# Side-chain edits in a minibinder against a Nocardioidaceae SRPBCC family protein

## The target and its site

The target was an SRPBCC family protein from Nocardioidaceae, possibly a single domain of a longer chain. Its site spanned several strands, their connecting loops and an adjacent helical surface.

Target sequence: MNRTVIEASIEIDAPPNEVWDVVSDLKRMGEWSPQCRKMIILGREVKKGTRTLNINRAGKLHWPTTAKVTEFEPNKKLAFRIVENRTIWTYELEPTATGTKLTESRKAPNGVSRPSNFATERGMGGIDKFEASLERGIKKTLARIKSEVETD

Starting minibinder, 69 residues: SRREALEEELLDIVYENGGTFARAAIEDRERYGDDDDDDDDAIMEKVRYLLKDDPEKGERFVELLRALQ

The two are predicted to dock like this:
């Protein structure tokens, strides 16, 4: 199945401002995300329009990308777009009765797998495995953020 | 400022080599791999290798990354 949006959510036992302080500190993204080794902030601070240079990791491969912060609503929403592949990563915070629901999503406007004759002939297992791996990575990122916020 | 000039130079290199970096970003076999705990020097070598067709640019790119970290 081809999914243009892949997302997961986690409940964090902390108010939105405490979750925000961890999530919005983008230079620490490599502590949470299995796919991001480093996120270098270009400029003085993180805000809408801020650019970053990211060193990504997949197995033994490392490569740079750049990102631009496209949405920055304190305690509510952070989004950045990866310039080189046009994917959009979004972190949304919703207050709940017990804390904050944090949702991380990744949108691929062009699709990570444009349907191709080669992939179709080999079956859909490669696309399904990729999407499952990406979803596992999102869930791992969320769990690490939760652990940081809830640890004193 | 000096830092802003370095940042602009870094972005220029990425812009000039966007096709190379974009192809690396879409290699699907490596996207599923385990975390590697390569040290920074190993990571910088892997990044420099992506620019192997212009070695002076590759060396400068790594120098900029180290300066801006």

The target's strands presented the nonpolar Leu53, Ile55, Leu61, Trp63 and Pro64, alongside His62 and Thr66. The site also included the basic Arg37, Lys38, Arg57 and Lys60, and the helical residues Phe130, Ser133 and Leu134. The binder had three helices, with an aspartate-rich loop between the first two. All structures and effects on binding were computed rather than measured. Each trial was made on the best design so far and compared with it.

## The binder's loop and second helix

In trial 1, D34F came out far behind the starting design in the prediction. Binder Asp34, in the loop, had only grazed target Gly59, and the variant could not be placed reliably on the target. So light a contact did not explain the loss, although the aspartate may have supported the loop's shape or its attraction to a basic surface.

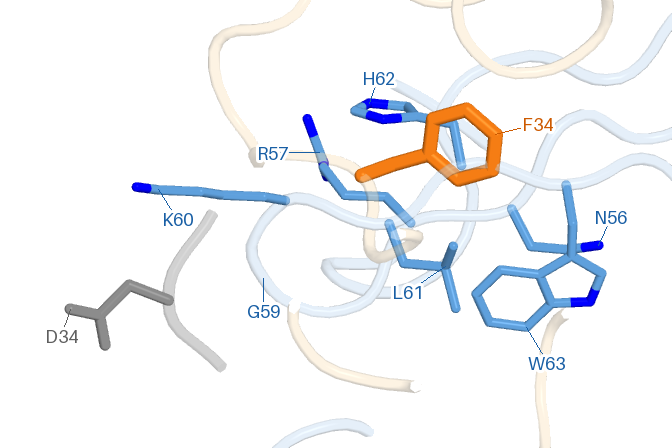
D34F is overlaid on the earlier pose near target Arg57, Gly59 and Lys60, with the old side chain gray, the new one orange and target residues blue. Only one of the repeated predictions is pictured each time, with dashes for its possible hydrogen bonds; some don't hold up in repeat predictions, and the text doesn't count them.

Trial 2 combined Y32Q+L50F, and the modelled interface deteriorated sharply. Binder Tyr32, in the loop, had rested against target Ser133, and Leu50, in helix 2, against target Trp63. No dependable arrangement emerged for the variant. Either the loss of a ring at position 32 or the added bulk at position 50 could have been responsible.

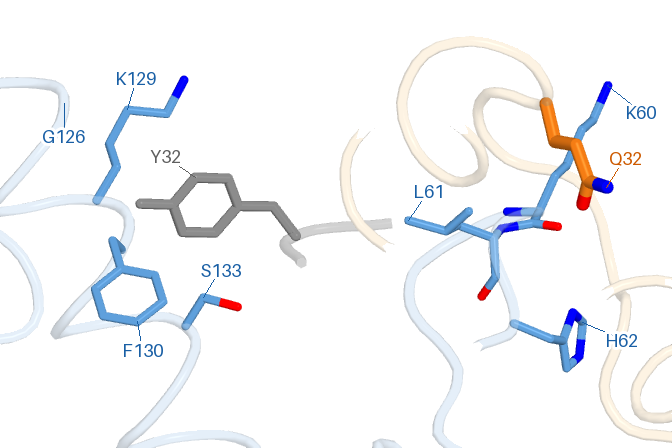
Y32Q is overlaid on the earlier pose near target Lys129, Phe130 and Ser133.

L50I, in trial 3, also fell far behind. In place of the contact between binder Leu50 and target Trp63, the model offered only an uncertain complex. Isoleucine matches leucine in size and is similarly nonpolar, but branches nearer the backbone, which suggested that side-chain shape or helix stability mattered here.

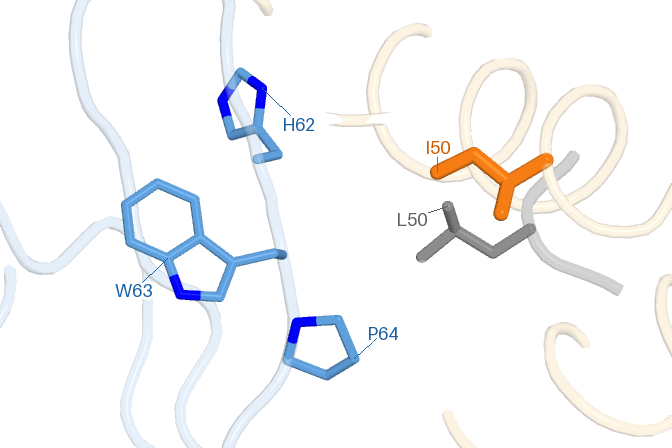
L50I is shown beside target His62, Trp63 and Pro64.

With I43V in trial 4, the modelled interface improved, and the edit was carried forward. Valine, in helix 2, lay against target Arg37 and His62 as isoleucine had. Elsewhere, binder Arg31 gained a backbone hydrogen bond with target Gly59, while binder Ala24 and Lys46 lost contact with target Trp63 and His62, respectively. Removing a methyl group may have let the neighbouring loop settle more favorably.

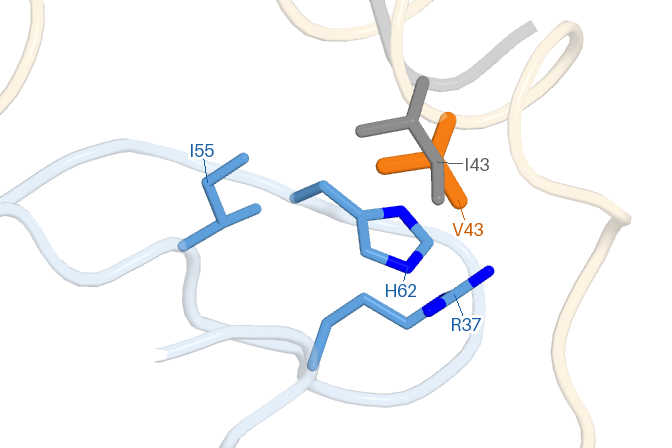
I43V is shown with target Arg37, Ile55 and His62.

Trial 5 made V43D at the same position and came out far behind. Binder Val43 had touched target Arg37 and His62, whereas the aspartate variant had no well-defined placement. Despite the nearby arginine, the position appeared to need nonpolar contact, perhaps because stripping water from a carboxylate cost more than charge pairing could repay.

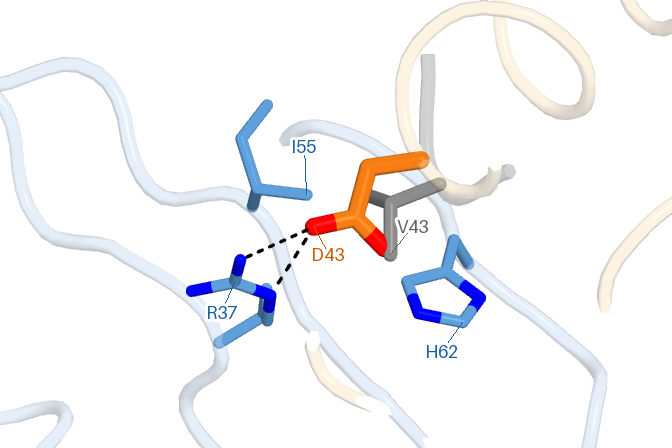
V43D is shown with target Arg37, Ile55 and His62.

The modelled interface deteriorated with D37F in trial 6. Neither aspartate nor phenylalanine at this binder loop position touched the target consistently, so direct contacts did not account for the result. Reduced negative charge or altered loop behaviour remained possible causes.

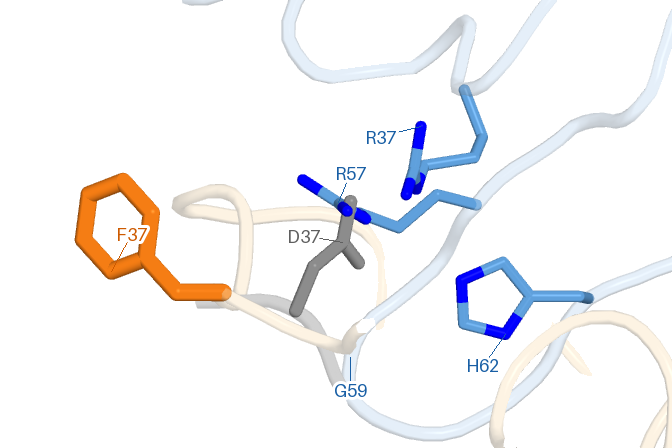
D37F is shown near target Arg37, Arg57, Gly59 and His62.

## Binder helices against the target's strands and loops

Trial 7, V14D, finished far behind the best design so far. Binder Val14, in helix 1, had sat against target Thr66, and with aspartate the complex could no longer be modelled with confidence. A charge was probably poorly accommodated on this largely nonpolar face of the helix.

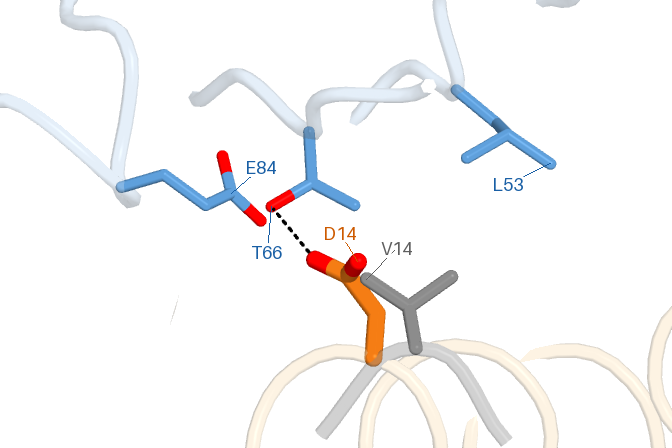
V14D is shown with target Leu53, Thr66 and Glu84.

L11K caused a similarly large deterioration of the modelled interface in trial 8. Binder Leu11, a turn earlier in helix 1, had contacted target Leu42 and Thr66, but the lysine variant found no reliable orientation. Lysine may have both spoiled the nonpolar fit and repelled nearby target Arg51.

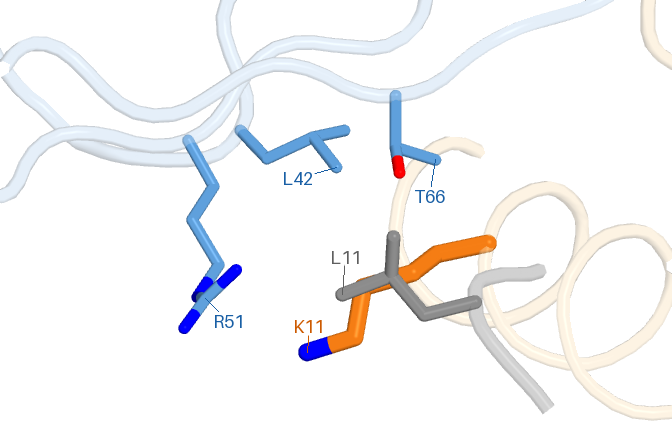
L11K is shown with target Leu42, Arg51 and Thr66.

In trial 9, K46R came out ahead in the prediction and was retained alongside I43V. Binder Lys46, in helix 2, had leaned on target Lys60 and hydrogen-bonded to its backbone. Arginine kept these interactions and also reached target His62, while binder Asp38 gained a salt bridge to target Lys60. The broad guanidinium group plausibly supplied enough extra contact to help offset its closeness to that lysine's positive charge.

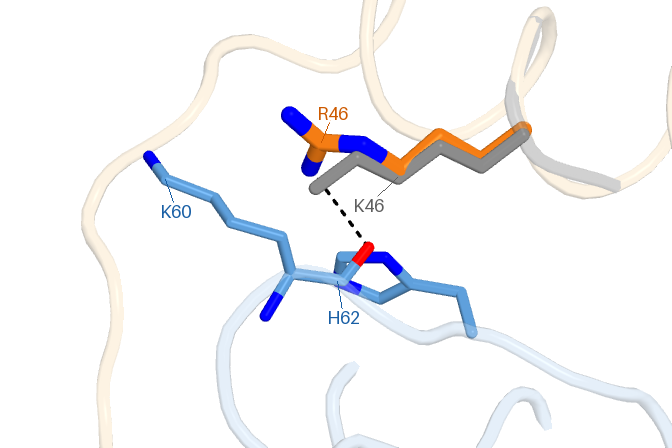
K46R is shown beside target Lys60 and His62.

## The binder's first helix and adjoining loop

Trial 10, L11M+D28K, finished level with the best design so far and was not kept. Binder Met11 preserved leucine's contacts with target Leu42 and Thr66 but not Arg51, and binder Lys28 met target Leu61 as aspartate had. Binder Val14 parted from target Thr66, while binder Arg3, Arg31 and Asp34 gained contacts with target Ile41, Ala58 and Gly59, respectively. The gains and losses may have cancelled.

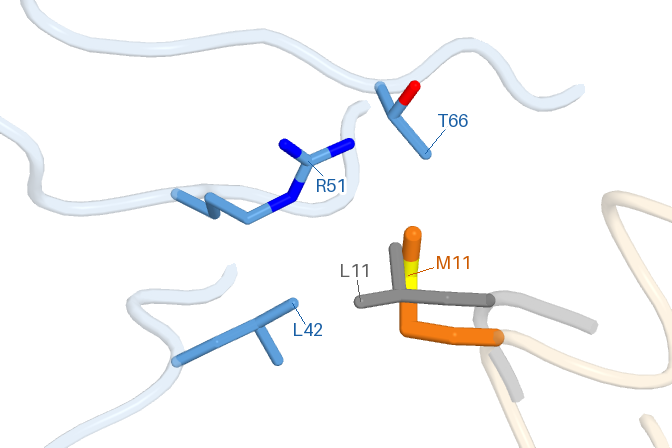
L11M is shown with target Leu42, Arg51 and Thr66.

E30M came out behind in trial 11. Binder Glu30, at the end of helix 1, had lain against target Lys129 and made a backbone hydrogen bond to target Ser133. Methionine touched target Gly126 instead, and binder Tyr32, which by then occupied a broader patch than at the start, lost target Ala58, Trp63 and Leu134. Part of the cost may therefore have come from disturbing that ring.

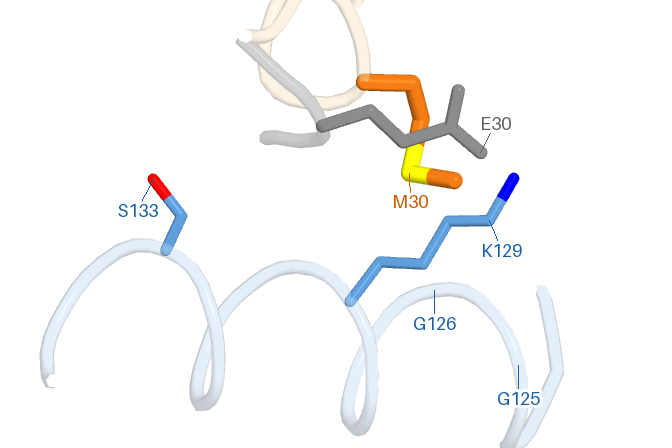
E30M is shown with target Gly126, Lys129 and Ser133.

When L11M was made alone in trial 12, the modelled interface deteriorated. Methionine again kept target Leu42 and Thr66 but lost Arg51. The binder shifted: its Val14 left target Thr66 and its Tyr32 left target Gln35 and Ala58, although its Arg3 gained a hydrogen bond to the backbone of target Ile41. Branched leucine seemed to fit better than either unbranched replacement, methionine or lysine. The comparison with trial 10 also suggested that D28K had compensated for the methionine.

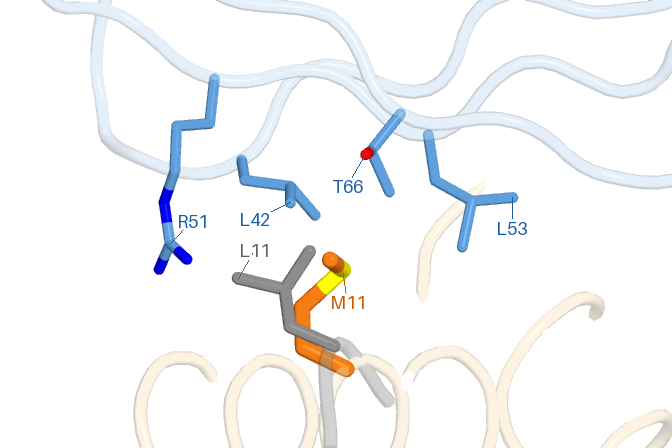
L11M is shown among target Leu42, Arg51, Leu53 and Thr66.

Trial 13 introduced D28N+Y32F and came out ahead, so both edits were carried forward. Binder Asn28 retained the contact with target Leu61. Binder Phe32 kept tyrosine's contacts with target Gln35, Trp63, Phe130 and Leu134, but not Ala58. Binder Val14, Glu30 and Arg31 newly met target Pro64, Gly126 and Ala58, respectively. Shedding a charge beside leucine, or a hydroxyl in mostly nonpolar surroundings, could have helped, but neither edit was tested alone.

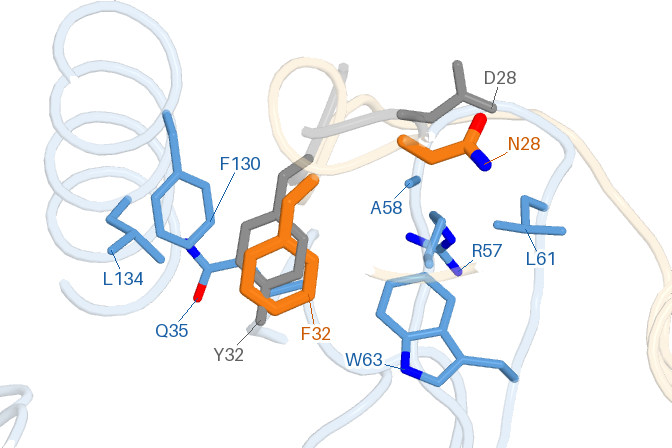
D28N+Y32F is shown with target Gln35, Leu61, Trp63, Phe130 and Leu134.

The prediction was essentially unchanged by Y15Q+A22L in trial 14, and the pair was not retained. Binder position 15 made no lasting target contact with either side chain. Leu22, unlike the alanine it replaced in helix 1, reached target Trp63, Ala119 and Met124. The binder moved, gaining contacts through its Ile26 and Arg29 but losing others through Val14, Ala24 and Ala25. New contact was apparently traded for old.

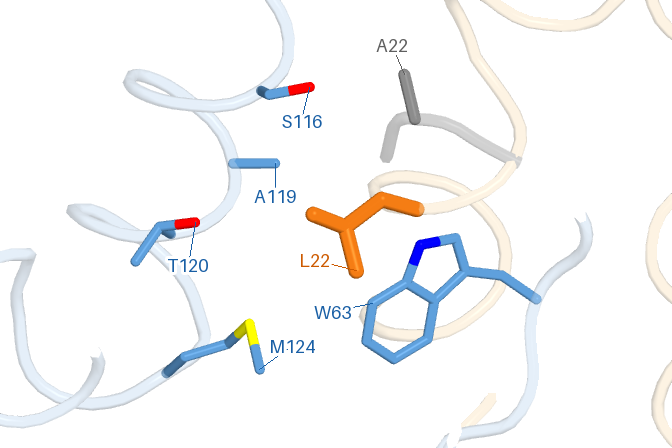
A22L is shown with target Trp63, Ala119 and Met124.

## The surface around target Pro64

F61L, in trial 15, came out behind. Binder Phe61, in helix 3, had rested on target Pro64, which leucine scarcely reached. Some contacts formed elsewhere, but the binder's loop lost those from its Phe32 to target Gln35, its Gly33 to target Arg57 and its Asp35 to target Lys140. Aromatic rings often pair well with proline, and this one may have helped to hold the binder's orientation.

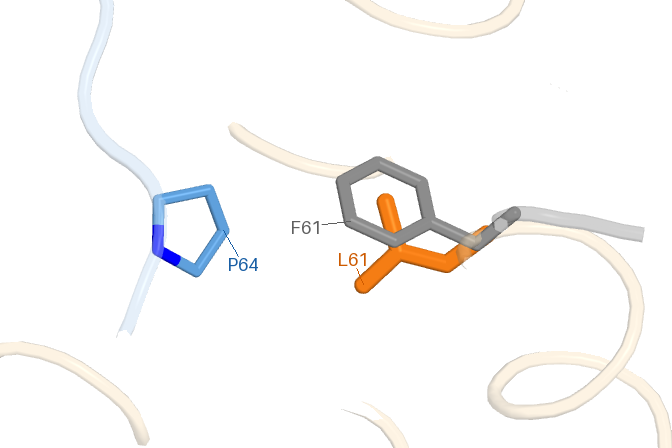
F61L is shown beside target Pro64.

Trial 16, V47L, left the prediction about the same and was not kept. Leucine, in helix 2, maintained valine's contacts with target Ile55 and His62 and added Trp63. As the binder shifted, its Ala22 also met target Trp63, but its Ala24 and Asn28 left target Leu61 and its Arg29 left target Phe130. The larger side chain seemed to be accommodated without net benefit.

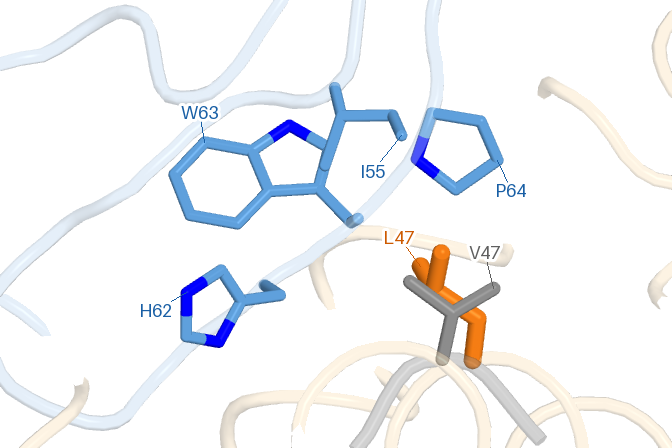
V47L is shown with target Ile55, His62, Trp63 and Pro64.

## The whole interface

The best design overall came from trial 13 and carried D28N+Y32F+I43V+K46R. It came out far ahead of the starting design in the prediction, and its interface was modelled with confidence.

Final sequence: SRREALEEELLDIVYENGGTFARAAIENRERFGDDDDDDDDAVMERVRYLLKDDPEKGERFVELLRALQ

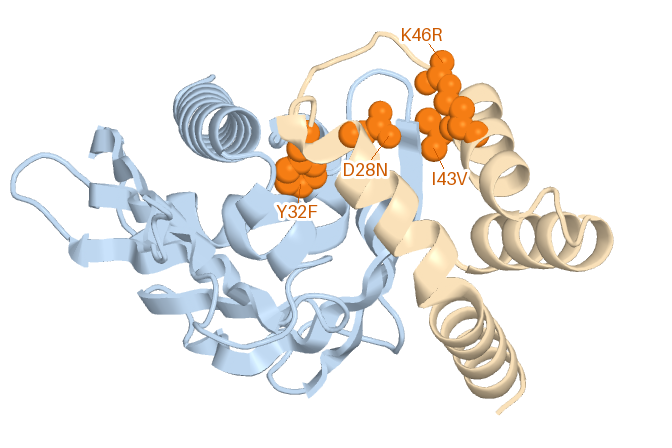
The final complex is shown with the target pale blue, the binder pale orange and the side chains that differ from the start as orange spheres.

The predictions favored a closely fitted nonpolar face against the target's strands. On the binder, this meant leucine at position 11 against target Leu42 and Thr66, valine at 14 against target Pro64 and Thr66, leucine at 50 against target Trp63, and phenylalanine at 61 against target Pro64. Around target His62, they favored a small nonpolar valine at binder position 43 and arginine at 46, while position 47 accepted valine or leucine.

Around the binder's loop, the predictions favored neutral Asn28 and aromatic Phe32 as a pair, with Glu30 retained. The acidic stretch complemented the basic part of the site: binder Asp35 paired with target Arg57, Lys140 and Arg144, Asp36 with target Lys60, and Asp40 with target Arg37 and Lys38.

The binder changes to avoid, according to the predictions, were aspartate at 14 or 43, lysine at 11, methionine alone at 11 or 30, isoleucine at 50, leucine at 61, and phenylalanine in place of Asp34 or Asp37. Larger side chains that added contacts brought no predicted gain when the binder shifted and gave up others.